# Mutating a nanobody against a putative phage related protein from Selenomonas ruminantium

The starting design is a 115-residue nanobody (VHH) that sits across helices and neighbouring loops of its target, a putative phage related protein from Selenomonas ruminantium.

Target sequence: MQYQNRWHREHRRVNLKPVHDRIRQLRLGLMLHSYIYYKLGKSIISDAKWDDRARELVRLQKKFPSVAKKVRFAKLYQDFDGSTGFHLAGEVDAAMIRKAHFLLAIEKEFSK

Starting nanobody: EVQLVESGGGLVQTGDSLRLSCAASGSLSDVREEAWFRQAPGKQRELVARVFHSGYLRYADFAKVRFTISRDTAKQTVYLQMSSLRPEDTAVYYCAVAAGGEEYWGQGTQVTVSS

Folding the sequences together gives this model.
């Protein structure tokens, strides 16, 4: 659509850092909570909240594909349609694993 | 060594209903997700419906009205009730289960909807 392309060019002055940061936050969070859910058999966030965040990520990646390609884990999320997070759970690194156990320890203490 | 076995597929006419079943052949521990997927010839496999441990449901847009996923936890069986079937629903239907940190897939059952 020519109008939409012109609009985007004229609004290049708009700061896209919030979009970049949101995509990064969603990608990391979905991976972390998928690991907790599928590998540890625990849950910190509801399934509905996970699903809402997955759908938001899909929408943002479709709306801002150039930004999505620059954010960490771009290849892992290239074909992500939000249908499941099982494949995300296997891609966490050691730091994410430590964070997952840290969050679970806090959750357990808070829920006494 | 757990196997998922789909059944209930077949040849039906437009507008018919069909119930698919998927039963586990062994004990599954810590079931996190049960789902139905489908794959038409030359197309990528796509989600039809899934249910999480909590009972939360997620349907593909095409399935929201016409299909219902359900489960019988005691029998380790998941079902897909399909109604108002259309030729574009023609595909191999697969069940999948995430349990105990592992992913299990059935062999698939063919559903063919004629006009």
């Amino acid at each position: 659509m020519q109008y939409q392309n012109r609009w985007h060019r004229e609004h290049r002055r708009v700061n896209l850092k919030p979009v970049h940061d949101r995509i990064r936050q969603l990608r990391l969070g979905l991976m972390l909570h998928s690991y907790i859910y599928y590998k540890l058999g625990k849950s910190i966030i509801s399934d509905a909240k996970w699903d809402d965040r997955a759908r938001e990520l899909v929408r943002l990646q479709k709306k801002f594909p150039s930004v999505a390609k620059k954010v960490r884990f771009a290849k892992l999320y290239q074909d992500f349609d939000g249908s499941t997070g099982f494949h995300l759970a296997g891609e966490v690194d050691a730091a994410m694993i430590r964070k997952a156990h840290f969050l679970l320890a806090i959750e357990k203490e808070f829920s006494k | 060594e757990v196997q998922l076995v789909e059944s209930g597929g077949g040849l039906v006419q437009t507008g018919d209903s069909l119930r698919l079943s998927c039963a586990a052949s062994g004990s599954l521990s810590d079931v996190r997700e049960e789902a139905w997927f489908r794959q038409a010839p030359g197309k990528q496999r796509e989600l039809v419906a899934r249910v999480f441990h909590s009972g939360y449901l997620r349907y593909a847009d095409f399935a929201k009205v016409r299909f219902t996923i359900s489960r019988d936890t005691a029998k380790q069986t998941v079902y897909l009730q399909m109604s108002s079937l259309r030729p574009e629903d023609t595909a191999v239907y697969y069940c999948a289960v995430a349990a105990g940190g592992e992913e299990y897939w059935g062999q698939g059952t063919q559903v063919t909807v004629s006009s």

All structures and effects described here come from computed predictions of the binding interface, not from measurements. Residues are numbered sequentially along each chain, without an antibody numbering scheme.

In the nanobody's CDR1, Arg32 lies against target Tyr37, Tyr38 and Gly41, while Glu33 hydrogen-bonds to target Tyr38 and Thr84. In CDR2, Phe52 and Ser54 meet target Asp47, and Arg50, Tyr56 and Arg58 gather around target Asp51. CDR3 reaches target Tyr38, Lys39 and Phe86, and framework Leu47 rests on target Ser83.

Each trial mutates the reference, meaning the best design so far, and is compared with it. The starting design is the first reference.

## Trial 1: Tyr56Arg

Tyr56Arg in CDR2 is predicted to be strongly deleterious. The tyrosine lies along target Asp47, Ala48 and Asp51 and hydrogen-bonds to Asp51, whereas the arginine variant cannot be placed reliably on the target. A positive charge looks attractive beside aspartates, but charge matching alone seems a poor guide here.

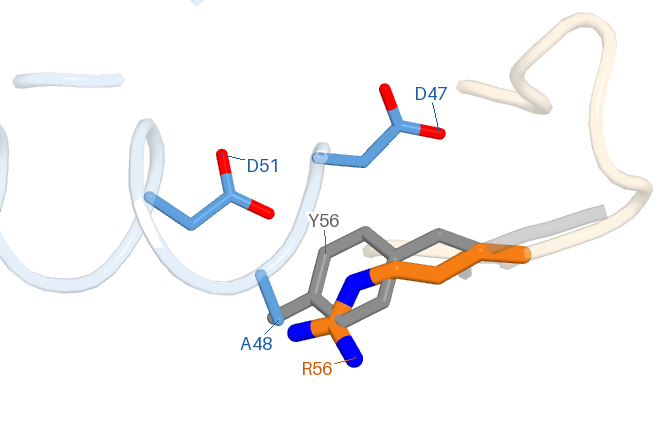
Tyr56Arg, with the old side chain in gray, the new one in orange, and target Asp47, Ala48 and Asp51 in blue. In every panel, a dashed line is a polar contact in that particular model; the text counts only contacts that most of the models share.

## Trial 2: Arg58Pro

With Arg58Pro in CDR2, the nanobody is less likely to bind, by the model. The arginine forms a salt bridge with target Asp51 and also lies against the like-charged target Arg55. Proline only grazes Asp51, and a new contact between binder Arg50 and target Thr84 apparently cannot make up for the missing salt bridge.

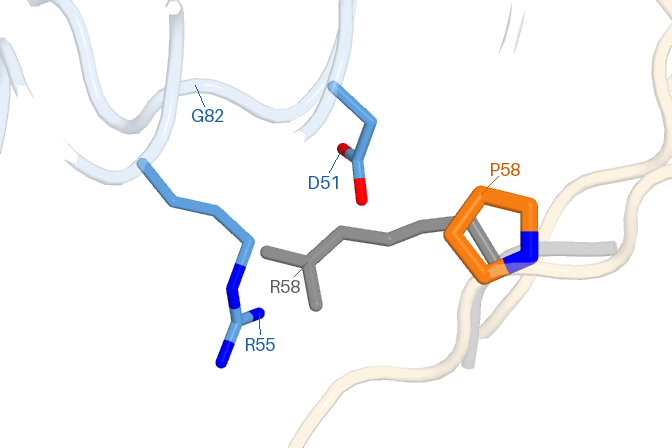
Arg58Pro beside target Asp51, Arg55 and Gly82.

## Trial 3: Ser54Leu

The CDR2 mutation Ser54Leu is predicted to be deleterious. Serine hydrogen-bonds to target Asp47, while leucine finds no lasting contact with the target. Either the lost bond or the arrival of a larger, greasy side chain beside a carboxylate could be responsible.

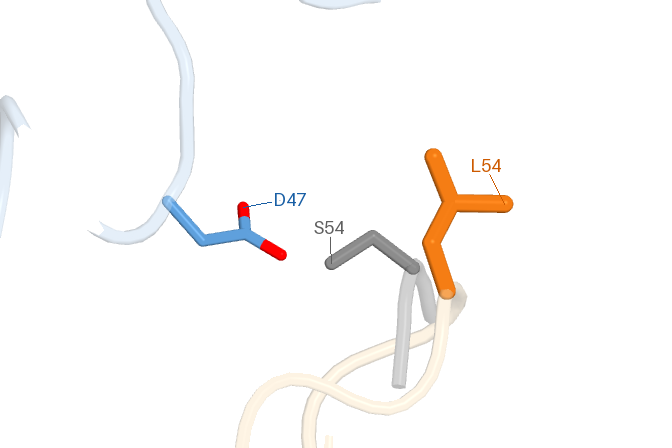
Ser54Leu next to target Asp47.

## Trial 4: Arg50Val

By the model, Arg50Val in CDR2 leaves the design far less likely to bind. The arginine pairs with target Asp51, hydrogen-bonds to the backbone of target Gly82 and Ser83, and rests against Ser83. With valine, no dependable binding pose emerges, plausibly because a short hydrocarbon can neither reach that loop nor donate hydrogen bonds.

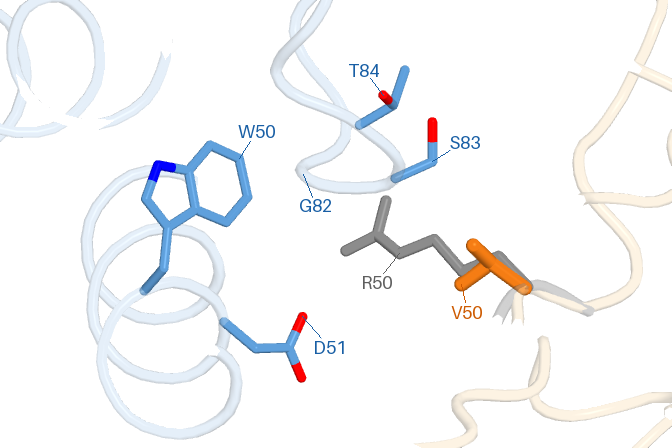
Arg50Val laid onto the reference pose, with target Trp50, Asp51, Gly82, Ser83 and Thr84.

## Trial 5: Arg58Ala

Arg58Ala is predicted to be deleterious. Alanine gives up the salt bridge to target Asp51 and keeps no consistent target contact. Since alanine lacks proline's backbone constraints and still loses ground, the likely shared cause is the missing arginine, whose pairing with Asp51 seems to outweigh any repulsion from target Arg55.

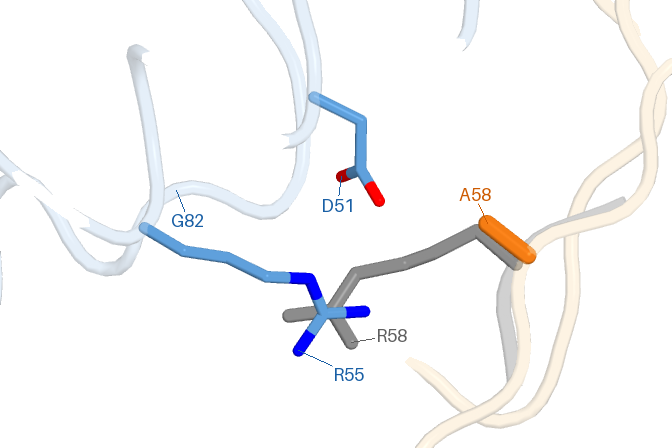
Arg58Ala near target Asp51, Arg55 and Gly82.

## Trial 6: Tyr56Asn

The predicted effect of Tyr56Asn is neutral. Asparagine stays against target Asp47 but loses the tyrosine's contacts with Ala48 and Asp51. Elsewhere, binder Arg58 gains a hydrogen bond to the backbone of target Asp81, and binder Arg50 stops packing against target Ser83. A small, uncharged polar residue thus appears tolerable even without the bond to Asp51. A tie is not carried forward, so Tyr56 stays.

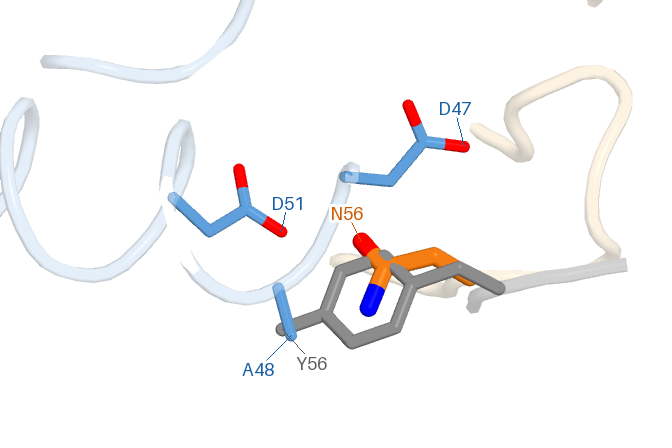
Tyr56Asn alongside target Asp47, Ala48 and Asp51.

## Trial 7: Arg32Leu

Arg32Leu in CDR1 leaves the nanobody about as likely to bind, by the model. Leucine still lies against target Tyr37 and Tyr38, but loses the backbone hydrogen bond to Tyr37 and the contacts with Gly41.

Its neighbours adjust. Binder Glu33 trades its hydrogen bond to target Thr84 for one to Tyr37, and binder His53 settles against that same tyrosine. Binder Arg50 gains a hydrogen bond to target Tyr38 while losing its Asp51 salt bridge and Ser83 packing. These gains and losses seem to cancel, and the reference keeps Arg32.

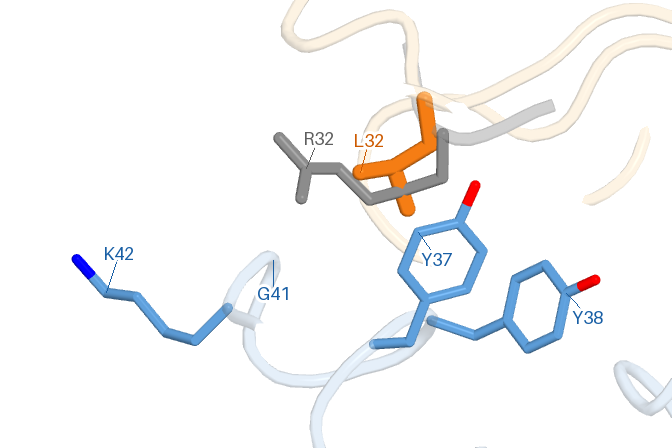
Arg32Leu with target Tyr37, Tyr38, Gly41 and Lys42.

## Trial 8: Arg50Met

Arg50Met is predicted to be highly deleterious. Where arginine links target Asp51 with the Gly82 and Ser83 backbone, the methionine variant has no trustworthy pose. Methionine is longer and more flexible than valine, so their similar outcomes suggest that this position needs arginine's polar tip as well as reach.

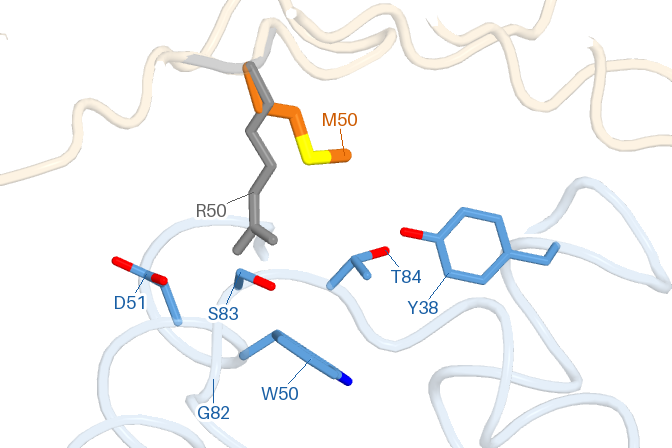
Arg50Met superimposed on the reference pose, among target Tyr38, Trp50, Asp51, Gly82, Ser83 and Thr84.

## Trial 9: Arg58Glu

Reversing the charge with Arg58Glu makes binding much less likely, by the model. Glutamate might in principle suit target Arg55, but it ends up near target Asp51, turning a salt bridge into a meeting of like charges. Binder Arg50 also loses its salt bridge to Asp51, and binder Glu33 its hydrogen bond to target Thr84. Repulsion and this wider disturbance probably explain why reversal costs more than removal.

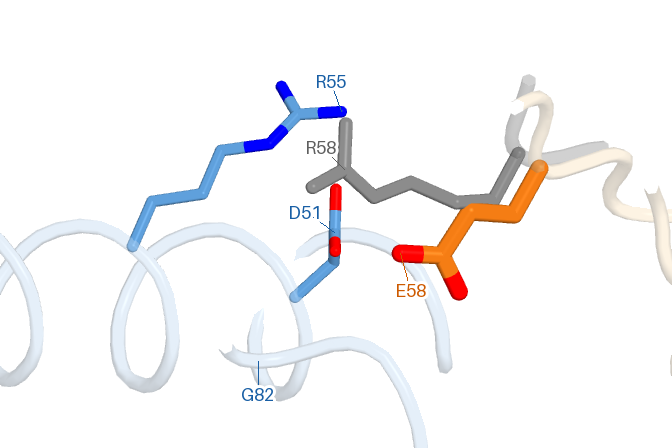
Arg58Glu with target Asp51, Arg55 and Gly82.

## Trial 10: Tyr56Lys

The prediction for Tyr56Lys is strongly deleterious. The tyrosine's fit along target Asp47, Ala48 and Asp51 gives way to a complex too uncertain to interpret. Lysine echoes arginine, suggesting that a long, positive side chain is a poor substitute here despite the acidic surroundings.

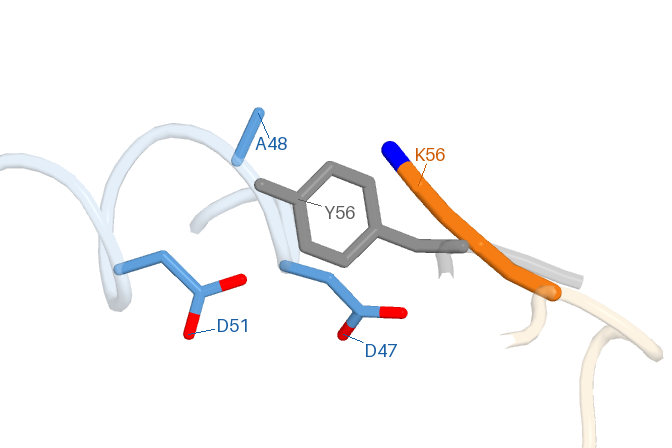
Tyr56Lys beside target Asp47, Ala48 and Asp51.

## Trial 11: Arg58Trp

A nanobody carrying Arg58Trp is far less likely to bind, by the model. Tryptophan cannot reproduce the salt bridge to target Asp51, and the variant finds no convincing placement. Because alanine and proline do less harm, the bulky ring may add crowding to the loss of charge.

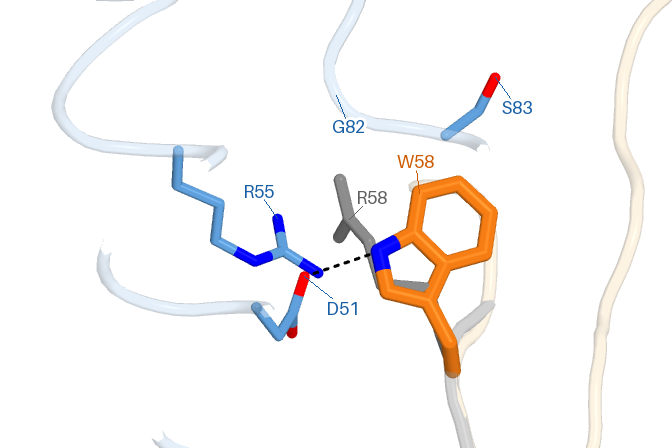
Arg58Trp near target Asp51, Arg55, Gly82 and Ser83.

## Trial 12: Tyr56Asp

Tyr56Asp is predicted to be severely deleterious. No reliable pose is found, but a carboxylate in the tyrosine's place would face target Asp47 and Asp51, making repulsion a reasonable explanation. The contrast with asparagine, similar in size yet tolerated, points to charge as the problem.

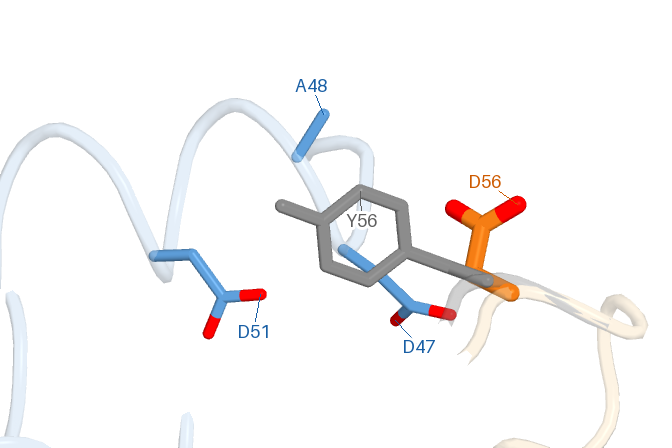
Tyr56Asp next to target Asp47, Ala48 and Asp51.

## Trial 13: Phe52Trp

With Phe52Trp in CDR2, the design is more likely to bind, by the model. Tryptophan keeps the phenylalanine's contacts with target Tyr37 and Asp47, extends to target Trp50, and hydrogen-bonds to target Tyr38. Binder Arg50 loses its packing against target Ser83.

An indole offers more surface than a phenyl ring, along with an NH donor, and both probably suit this aromatic patch. The Phe52Trp variant becomes the reference.

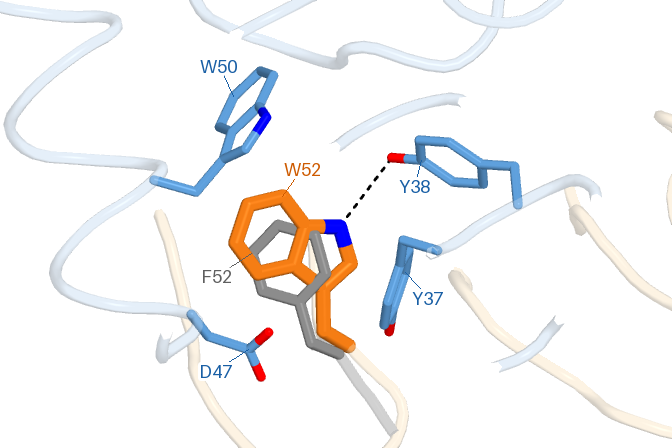
Phe52Trp among target Tyr37, Tyr38, Asp47 and Trp50.

## Trial 14: Ser54Gly

On the new reference, Ser54Gly is predicted to be neutral. The hydrogen bond to target Asp47 disappears, and glycine merely brushes that residue. The bond therefore seems dispensable, which suggests that leucine's earlier penalty comes from its bulk or hydrophobicity. Ser54 is retained.

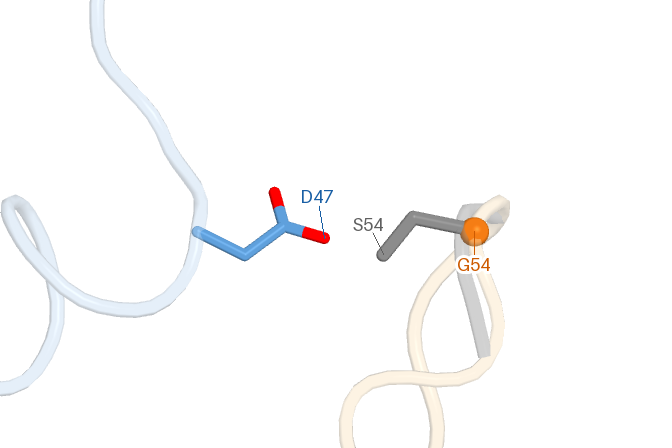
Ser54Gly beside target Asp47.

## Trial 15: Tyr56Met

By the model, Tyr56Met makes the nanobody much less likely to bind. Methionine still covers target Asp47, Ala48 and Asp51, but the hydrogen bond to Asp51 goes, as does the one from binder Trp52 to target Tyr38. Asparagine manages without the Asp51 bond, so likelier causes are a nonpolar chain against acidic residues and the knock-on effect at Trp52.

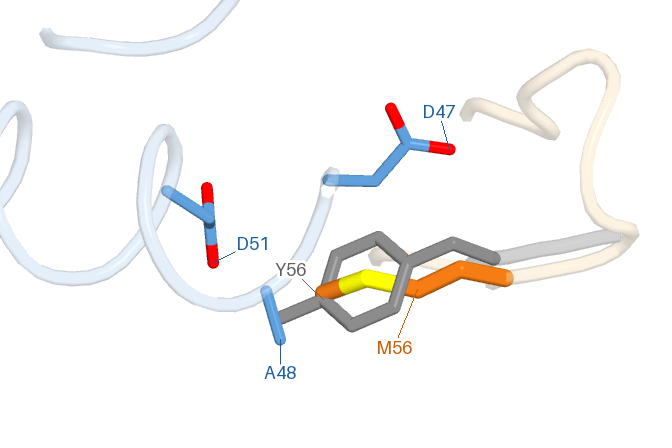
Tyr56Met alongside target Asp47, Ala48 and Asp51.

## Trial 16: Arg32Tyr

Arg32Tyr is predicted to be strongly deleterious. In the reference, the arginine lies against target Tyr37, Tyr38 and Gly41, with a backbone hydrogen bond to Tyr37. The tyrosine variant has no well-defined pose. Leucine's tolerance argues that the charge is not essential, so a rigid ring may simply fit this space poorly.

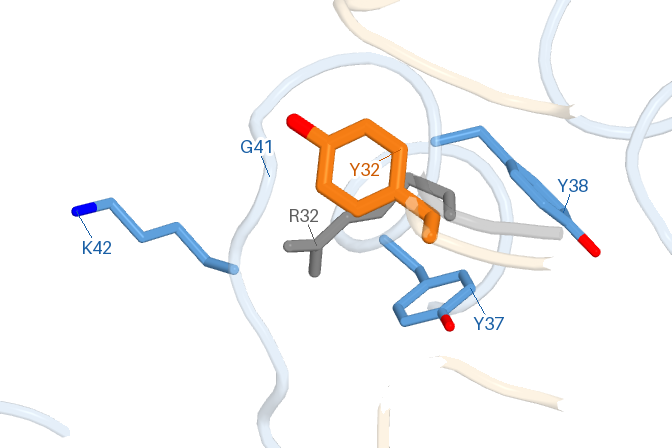
Arg32Tyr near target Tyr37, Tyr38, Gly41 and Lys42.

## Trial 17: Tyr56Trp

The Tyr56Trp variant is less likely to bind, by the model. Tryptophan remains against target Asp47 and Ala48 but loses both packing and hydrogen bonding with Asp51. The penalty is milder than for methionine or the charged residues, perhaps because an aromatic ring with a polar group partly mimics tyrosine, though with a less suitable shape.

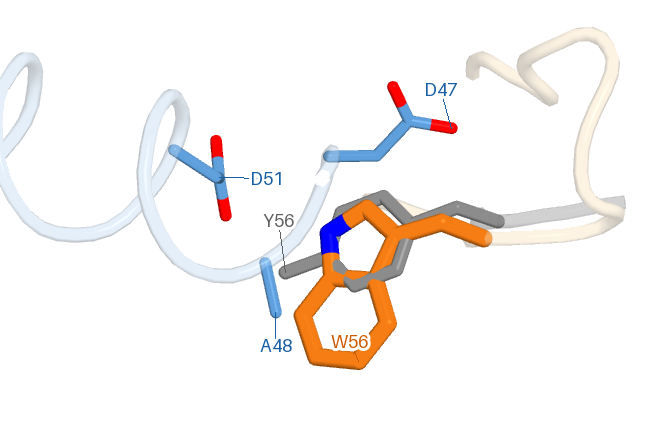
Tyr56Trp with target Asp47, Ala48 and Asp51.

## Trial 18: Glu103Arg

Glu103Arg in CDR3 is predicted to be beneficial. Both glutamate and arginine rest against target Phe86, so the contacts alone do not explain the gain. An aromatic face generally suits a cation better than an anion, which is one possible reason. The mutation is carried forward.

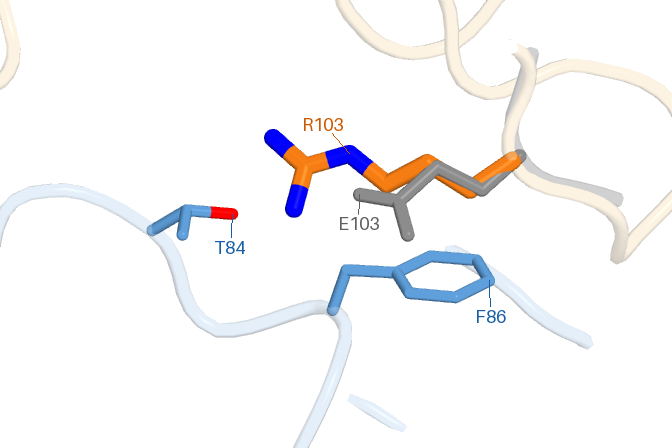
Glu103Arg beside target Thr84 and Phe86.

## The final design: Phe52Trp + Glu103Arg

The best design overall is Phe52Trp + Glu103Arg. By the model, it is far more likely to bind than the starting nanobody, and its interface is predicted with confidence.

Final nanobody: EVQLVESGGGLVQTGDSLRLSCAASGSLSDVREEAWFRQAPGKQRELVARVWHSGYLRYADFAKVRFTISRDTAKQTVYLQMSSLRPEDTAVYYCAVAAGGERYWGQGTQVTVSS

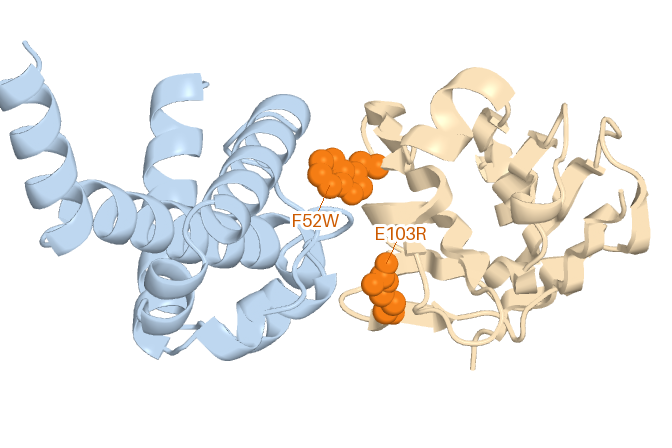
The whole final complex, with the target in pale blue, the nanobody in pale orange, and the Phe52Trp + Glu103Arg side chains as orange spheres.

## What this target wants from a binder

Against the target's aromatic residues, the predictions favor tryptophan at binder position 52, where it meets target Tyr37, Tyr38 and Trp50, and arginine at binder position 103, beside target Phe86.

Around target Asp51 and the Ser83 loop, they favor keeping binder Arg50, Tyr56 and Arg58. Arg58 supplies a salt bridge to Asp51. Arg50 ends with only its hydrogen bonding to the Ser83 backbone, so its value may lie in being a long donor. Position 56 appears to need an uncharged polar side chain, either tyrosine or, as tested on the starting design, asparagine. There is also some latitude at binder position 54, which accepts a small serine or glycine, and at position 32, which accepts arginine or leucine.

The predictions disfavor valine or methionine at binder position 50, leucine at 54 and tyrosine at 32. At 56, they argue against either charge, methionine and, less strongly, tryptophan. At 58, every replacement tried is predicted to be deleterious, the acidic and bulky ones most of all.